# Substitutions in a helical minibinder against Vps25

The target is vacuolar protein-sorting-associated protein 25 (Vps25) from Endopterygota insects, a subunit of the ESCRT-II complex. The site lies mostly near the N-terminus of the sequence shown, across helices and loops that mix aromatic, proline and polar residues.

Target: MDDFDWPWEYNFPPFFTIQLHGKTKELQLSVWTNLVLKYFRHHRESQYTIGDEIVLFSNQQIQRKLSNDGILLILEELEKSGNAAPVDKKRLQWEIYWHPLDEWGNIIYQWASDNGMTNTVCTLYEISQGESSANEEFFGLDQSVLVKALKTLQAKQKCELMSFDDNEGVKFF

Starting binder, 71 residues: MSIREQIEELEEKIEELMAKLEKYVDRQEEAQGDGGYEPSEEEYEEIEDLWIEFRDTQKEYQRLKAELEQQ

Modelled complex:
């Protein structure tokens, strides 16, 4: 059973029709964007494809669901804040970032620094699945998101990504 | 008025507000077809007022329900 803490708006049928104008649109999108981030964080998932029917966007008990256009409006609002991005040219496949990528990078860098890992090579597996990271927010983060977060650090010259036969690794500076 | 009576009153108000909002929302969904309804600026303001009132009523209802459970 899903133990997610649903807000009262999830059982409010008009919530599933995005208002086109005014402050009501702003209020709805604020609640929806926050709900999306909480849902994906709770399930530790980063991928969503427009057209998938998931319980986040479809409440069967009240027979209401968002349209694909409504879902796109929410995703585009998240994109403006760095909390989502399309990963295909048709903008149908999306990644959800419950921390923006540069914040993910900073969180990971701080962890590496705090644990004395600078100037050594860590595997990507150690970061996302390792014992030393088991209590960190990035534990279980999808590898595609992890690599993108580390690339923000690499652009700042705070790490170097590297590949070897069976693994991908990173050296923090 | 007792907490239970207040809760019942809020439940009735919530149903009333929801019915009003659903009428507007249903019309908006019809507007996606040819010759559909488009609310006036005054109607958009009424939708906003109803939405805010519903939200505030729902928050008070939840507060009273939680208070009753602690008794």
């Amino acid at each position: 059973m899903d133990d997610f803490d649903w807000p009262w708006e999830y059982n409010f049928p008009p919530f599933f029709t995005i208002q086109l104008h005014g402050k009501t649109k702003e209020l709805q999108l604020s609640v929806w964007t926050n709900l999306v981030l909480k849902y994906f964080r709770h399930h530790r998932e980063s991928q969503y494809t427009i057209g998938d029917e998931i319980v986040l966007f479809s409440n069967q008990q009240i027979q209401r669901k968002l349209s694909n256009d409504g879902i796109l409006l929410i995703l585009e609002e998240l994109e403006k804040s760095g909390n989502a991005a399309p990963v295909d040219k048709k903008r149908l496949q999306w990644e959800i970032y419950w921390h923006p990528l540069d914040e993910w990078g900073n969180i990971i860098y701080q962890w590496a620094s705090d644990n004395g890992m600078t100037n050594t090579v860590c595997t990507l597996y150690e970061i996302s699945q390792g014992e030393s990271s088991a209590n960190e927010e990035f534990f279980g983060l999808d590898q595609s998101v992890l690599v993108k977060a580390l690339k923000t650090l690499q652009a700042k010259q705070k790490c170097e990504l590297m590949s070897f036969d069976d693994n991908e690794g990173v050296k923090f500076f | 008025m007792s907490i239970r009576e207040q809760i019942e009153e809020l439940e009735e108000k919530i149903e009333e507000l929801m019915a009003k909002l659903e009428k507007y929302v249903d019309r908006q969904e019809e507007a996606q077809g040819d010759g559909g309804y488009e609310p006036s600026e005054e109607e958009y303001e009424e939708i906003e007022d109803l939405w805010i009132e519903f939200r505030d009523t729902q928050k008070e209802y939840q507060r009273l329900k939680a208070e009753l459970e602690q008794q």

Every complex here is a computed model, and every outcome is a prediction rather than a measurement. Each trial modifies the parent sequence, the best design up to that point, and is compared with it.

## Trial 1: Glu29→Leu, Trp51→Thr

Glu29→Leu with Trp51→Thr is predicted to destabilize the complex. The variant has no reliable pose. In the parent, Glu29 hydrogen-bonds to target Thr17, while Trp51 on the second helix covers target Phe12, Pro14, Phe15, Gln19, Thr24 and Gln28. Leucine cannot make that bond, and threonine is probably too small for that surface.

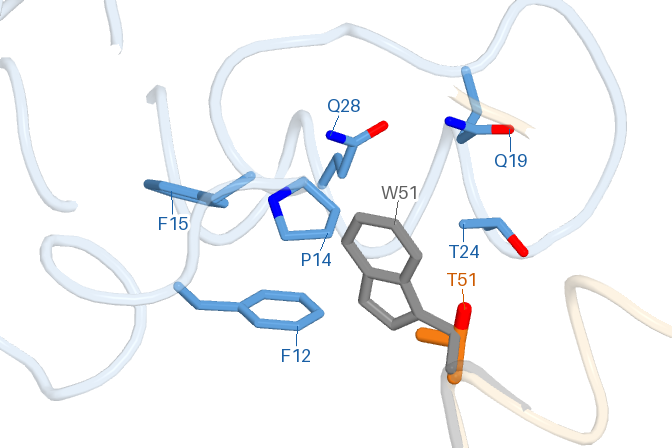
Trp51→Thr overlaid on the parent's pose near target Phe12, Pro14 and Thr24, with the old side chain gray, the new one orange and target residues blue. Only one of the repeated predictions is pictured each time, with dashes for its possible hydrogen bonds; the text follows the consensus of the predictions, so the two can differ.

## Trial 2: Leu21→Arg, Glu38→Lys, Glu48→Gln

With Leu21→Arg, Glu38→Lys and Glu48→Gln, predicted affinity is lower. Leu21 originally rests on target Phe12, loop residue Glu38 grazes target His21, and Glu48 lies against target Lys23. The new placement is uncertain, but putting a charge into the nonpolar contact at position 21 is a plausible cost.

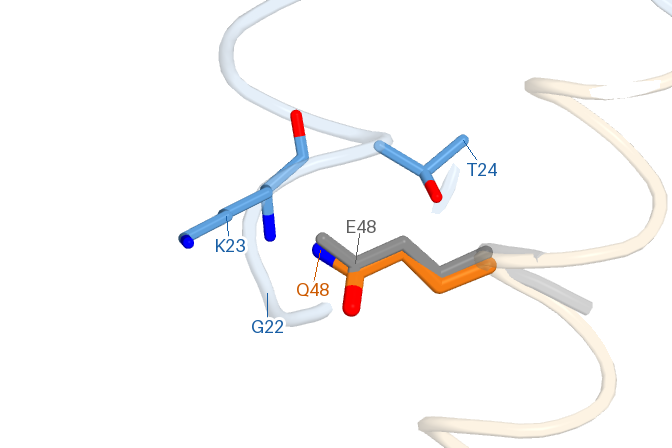
Glu48→Gln overlaid on the parent's pose, beside target Gly22, Lys23 and Thr24.

## Trial 3: Glu48→Ala, Arg55→Ile

Glu48→Ala and Arg55→Ile leave predicted affinity essentially unchanged. Ala48 gives up target Lys23 and only brushes Thr24, while Ile55 meets target Trp8 as arginine did. Neither charge appears essential, and the starting design remains the parent.

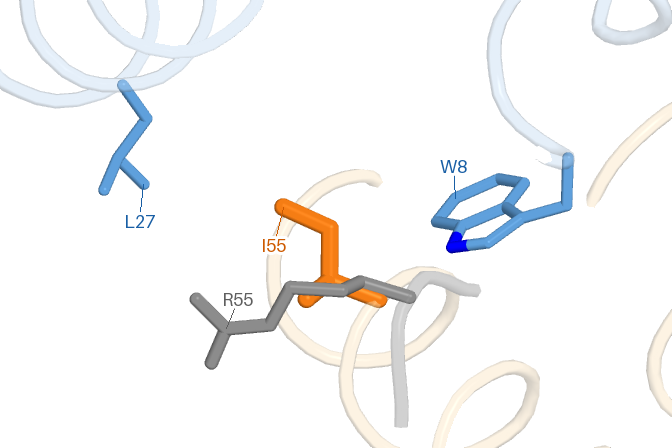
Arg55→Ile with target Trp8 and Leu27.

## Trial 4: Trp51→Phe, Phe54→Tyr

The predicted effect of Trp51→Phe plus Phe54→Tyr is neutral. Phe51 retains target Phe12, Pro14, Thr24 and Gln28 but loses Phe15 and Gln19. Tyr54 preserves the contacts with target Trp8 and Phe12. The aromatic exchanges seem tolerated, though they are not kept.

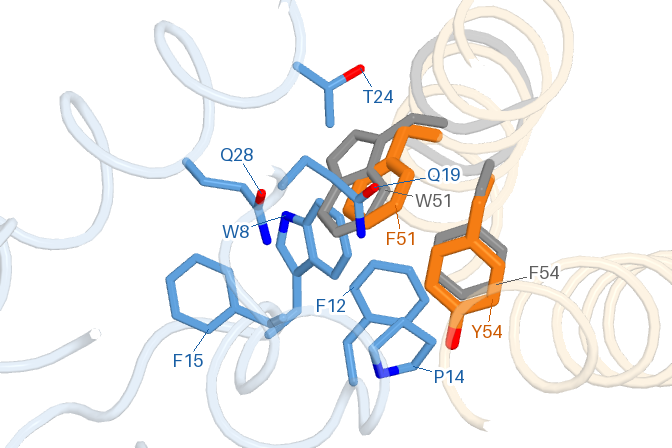
Trp51→Phe and Phe54→Tyr with target Trp8, Phe12, Pro14 and Thr24.

## Trial 5: Met18→Ser, Arg55→Phe

Met18→Ser and Arg55→Phe are predicted to stabilize the complex. Ser18 largely abandons methionine's packing on target Phe12 and Pro13. Phe55 keeps target Trp8 and adds Leu27, so broader nonpolar contact may outweigh that loss. Binder Glu48 also gains hydrogen bonds to target Thr24. Both substitutions enter the parent sequence.

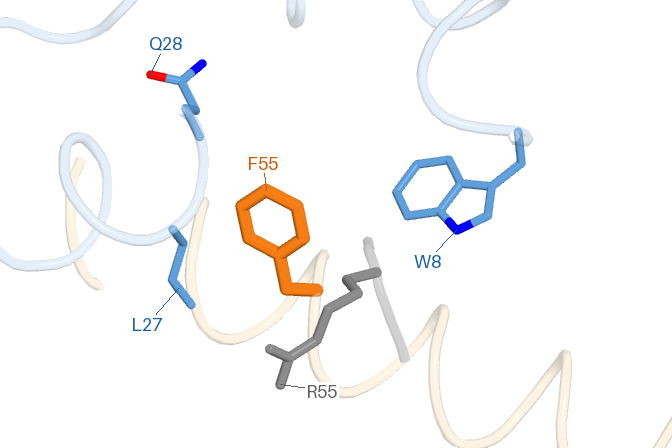
Arg55→Phe with target Trp8, Leu27 and Gln28.

## Trial 6: Gln28→Arg, Glu29→Asp

For Gln28→Arg with Glu29→Asp, the predicted effect is negative. Arg28 trades a hydrogen bond to target Gln19 for one to the Ile18 backbone, and lies against Thr17. The shorter Asp29 loses glutamate's bond to target Thr17. These first-helix positions may need side chains of the right reach.

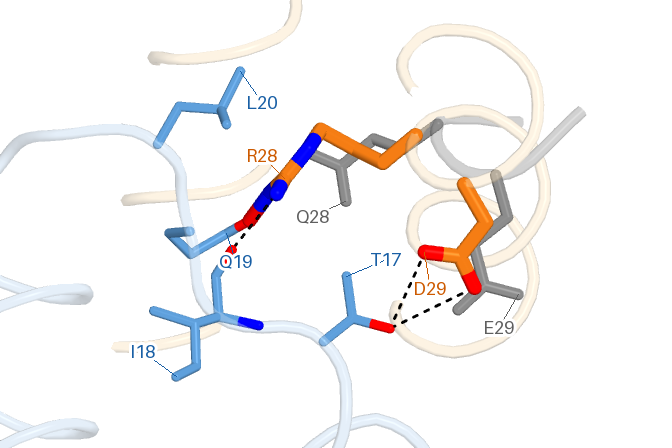
Gln28→Arg and Glu29→Asp with target Thr17, Ile18 and Gln19.

## Trial 7: Leu21→Pro, Tyr24→His, Asp26→Lys

Leu21→Pro, Tyr24→His and Asp26→Lys give much lower predicted affinity. No dependable pose emerges. Proline replaces the leucine against target Phe12 and probably distorts the first helix, while lysine puts positive charge where Asp26 grazed target Arg64. Tyr24 had no lasting target contact.

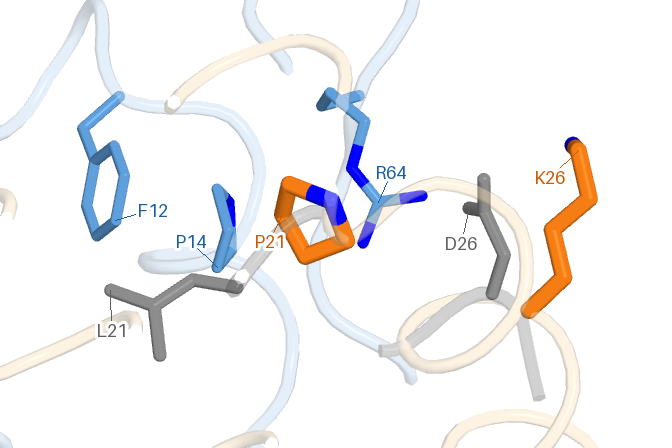
Leu21→Pro and Asp26→Lys with target Phe12, Pro14 and Arg64.

## Trial 8: Val25→Leu, Tyr44→Arg, Phe54→Met

Together, Val25→Leu, Tyr44→Arg and Phe54→Met are predicted to destabilize the complex. Leu25 adds target Pro13 to valine's contacts with Pro14 and Thr17. Arg44 still meets target His21, and Met54 still meets Trp8 and Phe12. However, binder Glu29 and Glu48 lose their hydrogen bonds to target Thr17 and Thr24, perhaps because the altered packing shifts the helices.

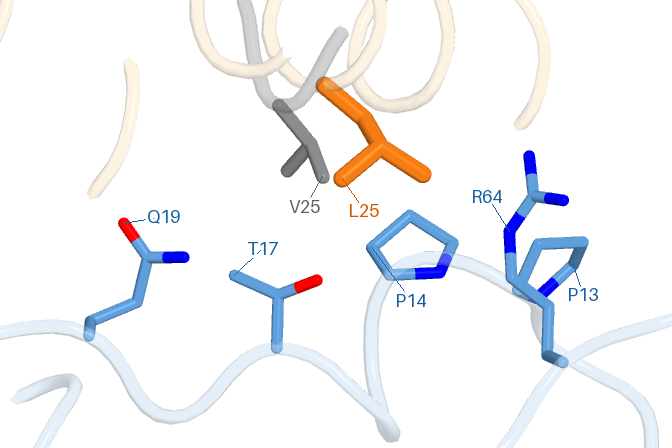
Val25→Leu with target Pro13, Pro14 and Thr17.

## Trial 9: Phe55→Tyr, Gln58→Glu

Predicted affinity is lower after Phe55→Tyr and Gln58→Glu. Both positions still touch target Trp8, but Tyr55 loses Leu27. Adding a hydroxyl and a charge may suit this nonpolar patch poorly.

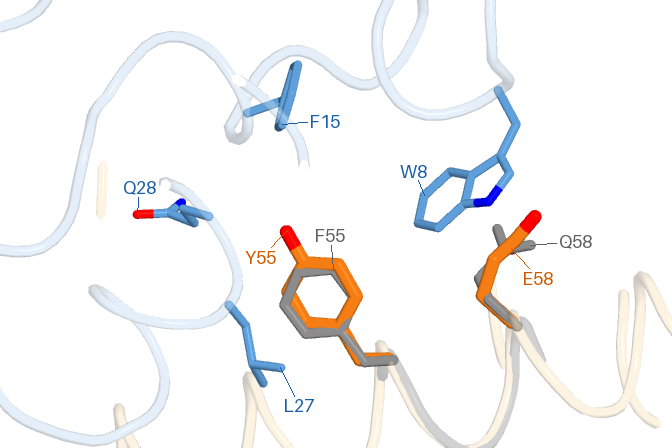
Phe55→Tyr and Gln58→Glu with target Trp8, Phe15 and Leu27.

## Trial 10: Val25→Thr, Trp51→Phe, Gln58→Met

Val25→Thr, Trp51→Phe and Gln58→Met have a positive predicted effect. Each keeps its predecessor's partners on the target: Thr25 has Pro14 and Thr17, Phe51 has Phe12, Pro14, Gln19 and Thr24, and Met58 has Trp8. Binder Leu21, Gln28 and Ile47 gain packing on target Pro14, Thr17 and Gln19, respectively, suggesting a closer fit. All three substitutions carry forward.

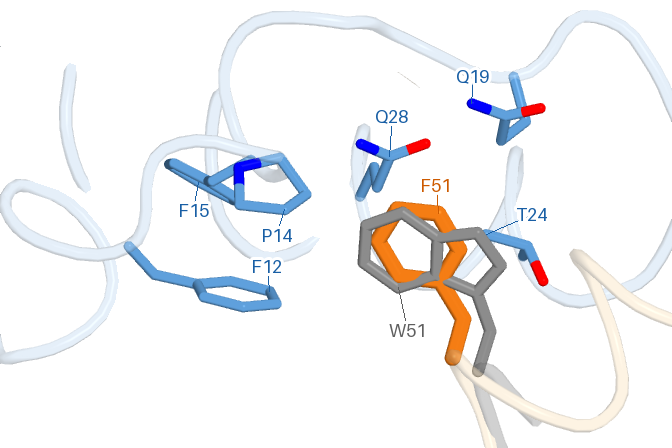
Trp51→Phe with target Phe12, Pro14, Gln19 and Thr24.

## Trial 11: Glu48→Tyr, Phe51→Asp

Glu48→Tyr with Phe51→Asp is predicted to destabilize the complex severely. The model cannot place this variant with confidence. Tyrosine adds bulk where Glu48 lay against target Gly22, and aspartate replaces the ring over target Phe12 and Pro14 with a small charged group that is probably costly to bury.

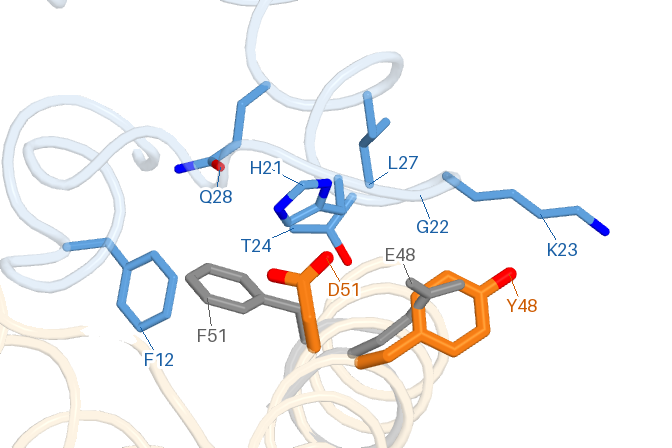
Phe51→Asp and Glu48→Tyr overlaid on the parent's pose, with target Phe12, Gly22, Lys23 and Thr24.

## Trial 12: Gln32→Glu, Tyr44→Gln, Phe54→Tyr

With Gln32→Glu, Tyr44→Gln and Phe54→Tyr, predicted affinity is higher. Position 32, previously without a steady partner, now brushes target Ser67. Gln44 keeps target His21, and Tyr54 keeps Trp8 and Phe12. Elsewhere, binder Glu22 gains a salt bridge to target Arg64, Phe55 reaches target Glu9, and Phe51 exchanges target Gln19 for Gln28. No single substitution clearly explains the gain, and all three are retained.

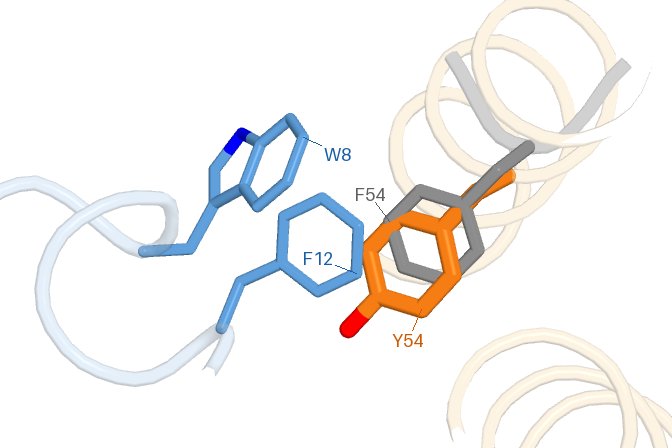
Phe54→Tyr with target Trp8 and Phe12.

## Trial 13: Ile14→Leu, Glu22→Val, Ile52→Gln

The combination of Ile14→Leu, Glu22→Val and Ile52→Gln is predicted to stabilize the complex. Val22 keeps target Pro14 but loses Pro13 and the Arg64 salt bridge. Positions 14 and 52 have no steady target contact before or after. Binder Glu48 regains its hydrogen bonds to target Thr24 and Phe51 returns to Gln19, while Gln44 and Ile47 lose their packing. These mixed changes leave the cause unclear. The variant becomes the parent sequence.

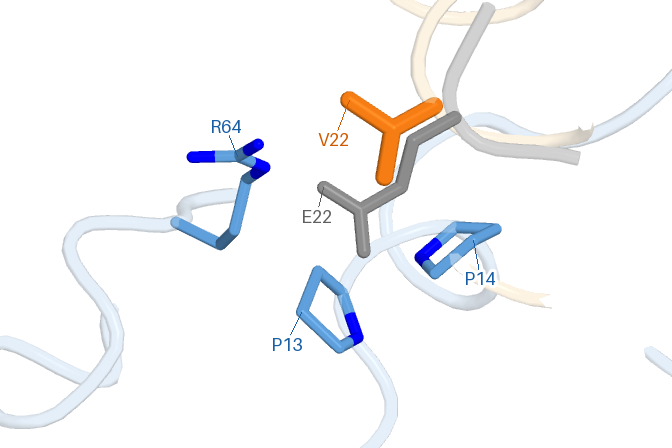
Glu22→Val with target Pro13, Pro14 and Arg64.

## Trial 14: Ile3→Leu, Glu30→Ala, Tyr61→Lys

Ile3→Leu, Glu30→Ala and Tyr61→Lys have little predicted effect. Neither the old nor the new side chains consistently touch the target, and the parent stays as it is.

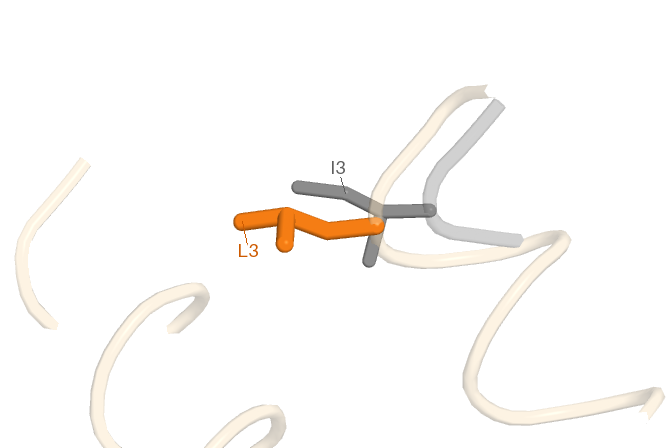
Ile3→Leu, with no target residue close enough to draw.

## Trial 15: Leu21→Phe, Glu48→Asn, Phe51→Ala

The predicted effect of Leu21→Phe, Glu48→Asn and Phe51→Ala is strongly negative. Phe21 maintains leucine's contacts with target Phe12 and Pro14. Asn48 still hydrogen-bonds to target Thr24, though no longer to its backbone. Ala51 loses target Phe12, Pro14 and Gln19 and scarcely reaches Thr24. Removing that ring is the likeliest cause.

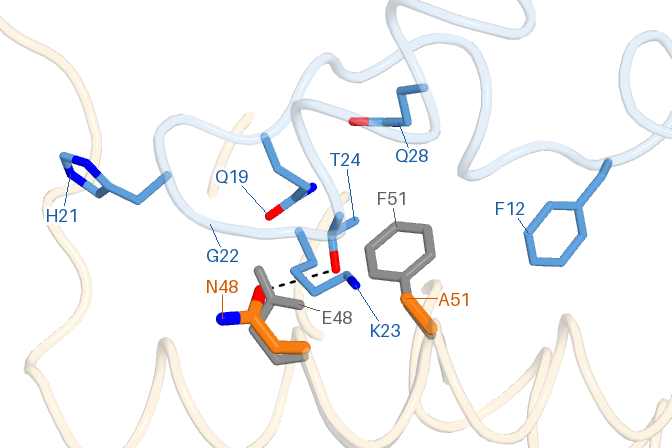
Glu48→Asn and Phe51→Ala with target Phe12, Gln19 and Thr24.

## Trial 16: Thr25→Glu, Gln28→Asn, Phe51→Val

After Thr25→Glu, Gln28→Asn and Phe51→Val, predicted affinity is far lower. The binding pose is again uncertain. Glu25 brings charge where threonine met target Pro14 and Thr17, and Asn28 may be too short for glutamine's bond to target Gln19. Valine, although nonpolar, probably cannot cover the surface that Phe51 did.

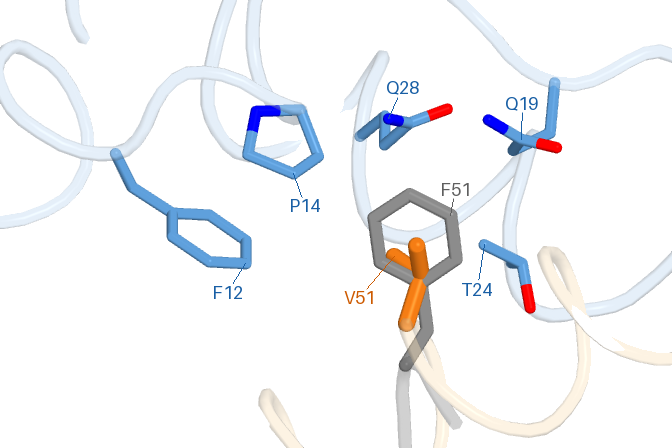
Phe51→Val with target Phe12, Pro14, Gln19 and Thr24.

## What the predictions favor

The best design is the trial 13 variant, which accumulates the substitutions from trials 5, 10, 12 and 13. Its predicted affinity is far higher than the starting binder's, and its interface is modelled with confidence.

Final binder: MSIREQIEELEEKLEELSAKLVKYTDRQEEAEGDGGYEPSEEEQEEIEDLFQEYFDTMKEYQRLKAELEQQ

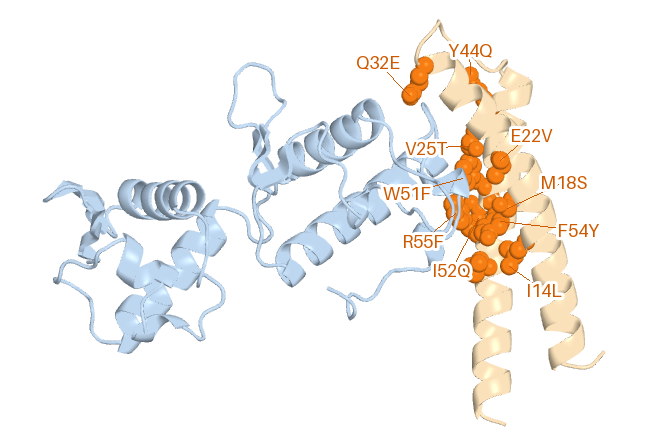
The final complex, with the target pale blue, the binder pale orange and side chains that differ from the start as orange spheres.

Because substitutions came in groups, preferences at single positions are inferences. The clearest is for an aromatic ring at binder position 51, over target Phe12, Pro14, Gln19 and Thr24. Phenylalanine and tryptophan both serve, whereas every variant with threonine, aspartate, alanine or valine there has lower predicted affinity.

Around target Trp8, the predictions favor an aromatic residue at binder position 54, phenylalanine at 55, which also reaches target Phe15 and Leu27, and methionine at 58. On the first helix, they favor modest, uncharged side chains against target Pro14: Leu21, Val22 and Thr25.

Polar residues complete the modelled interface. Binder Gln28 and Glu29 hydrogen-bond to target Gln19 and Thr17, Asp26 pairs with target Arg64, and Glu48 bonds to target Thr24, although position 48 seemed to tolerate alanine early on. Binder Glu32 sits near the like charge of target Asp69, so it is not an obvious asset.

Overall, the predictions favor keeping the ring at position 51 and avoiding proline within the first helix, charges at positions 21, 25 and 58, and shortened side chains at 28 and 29.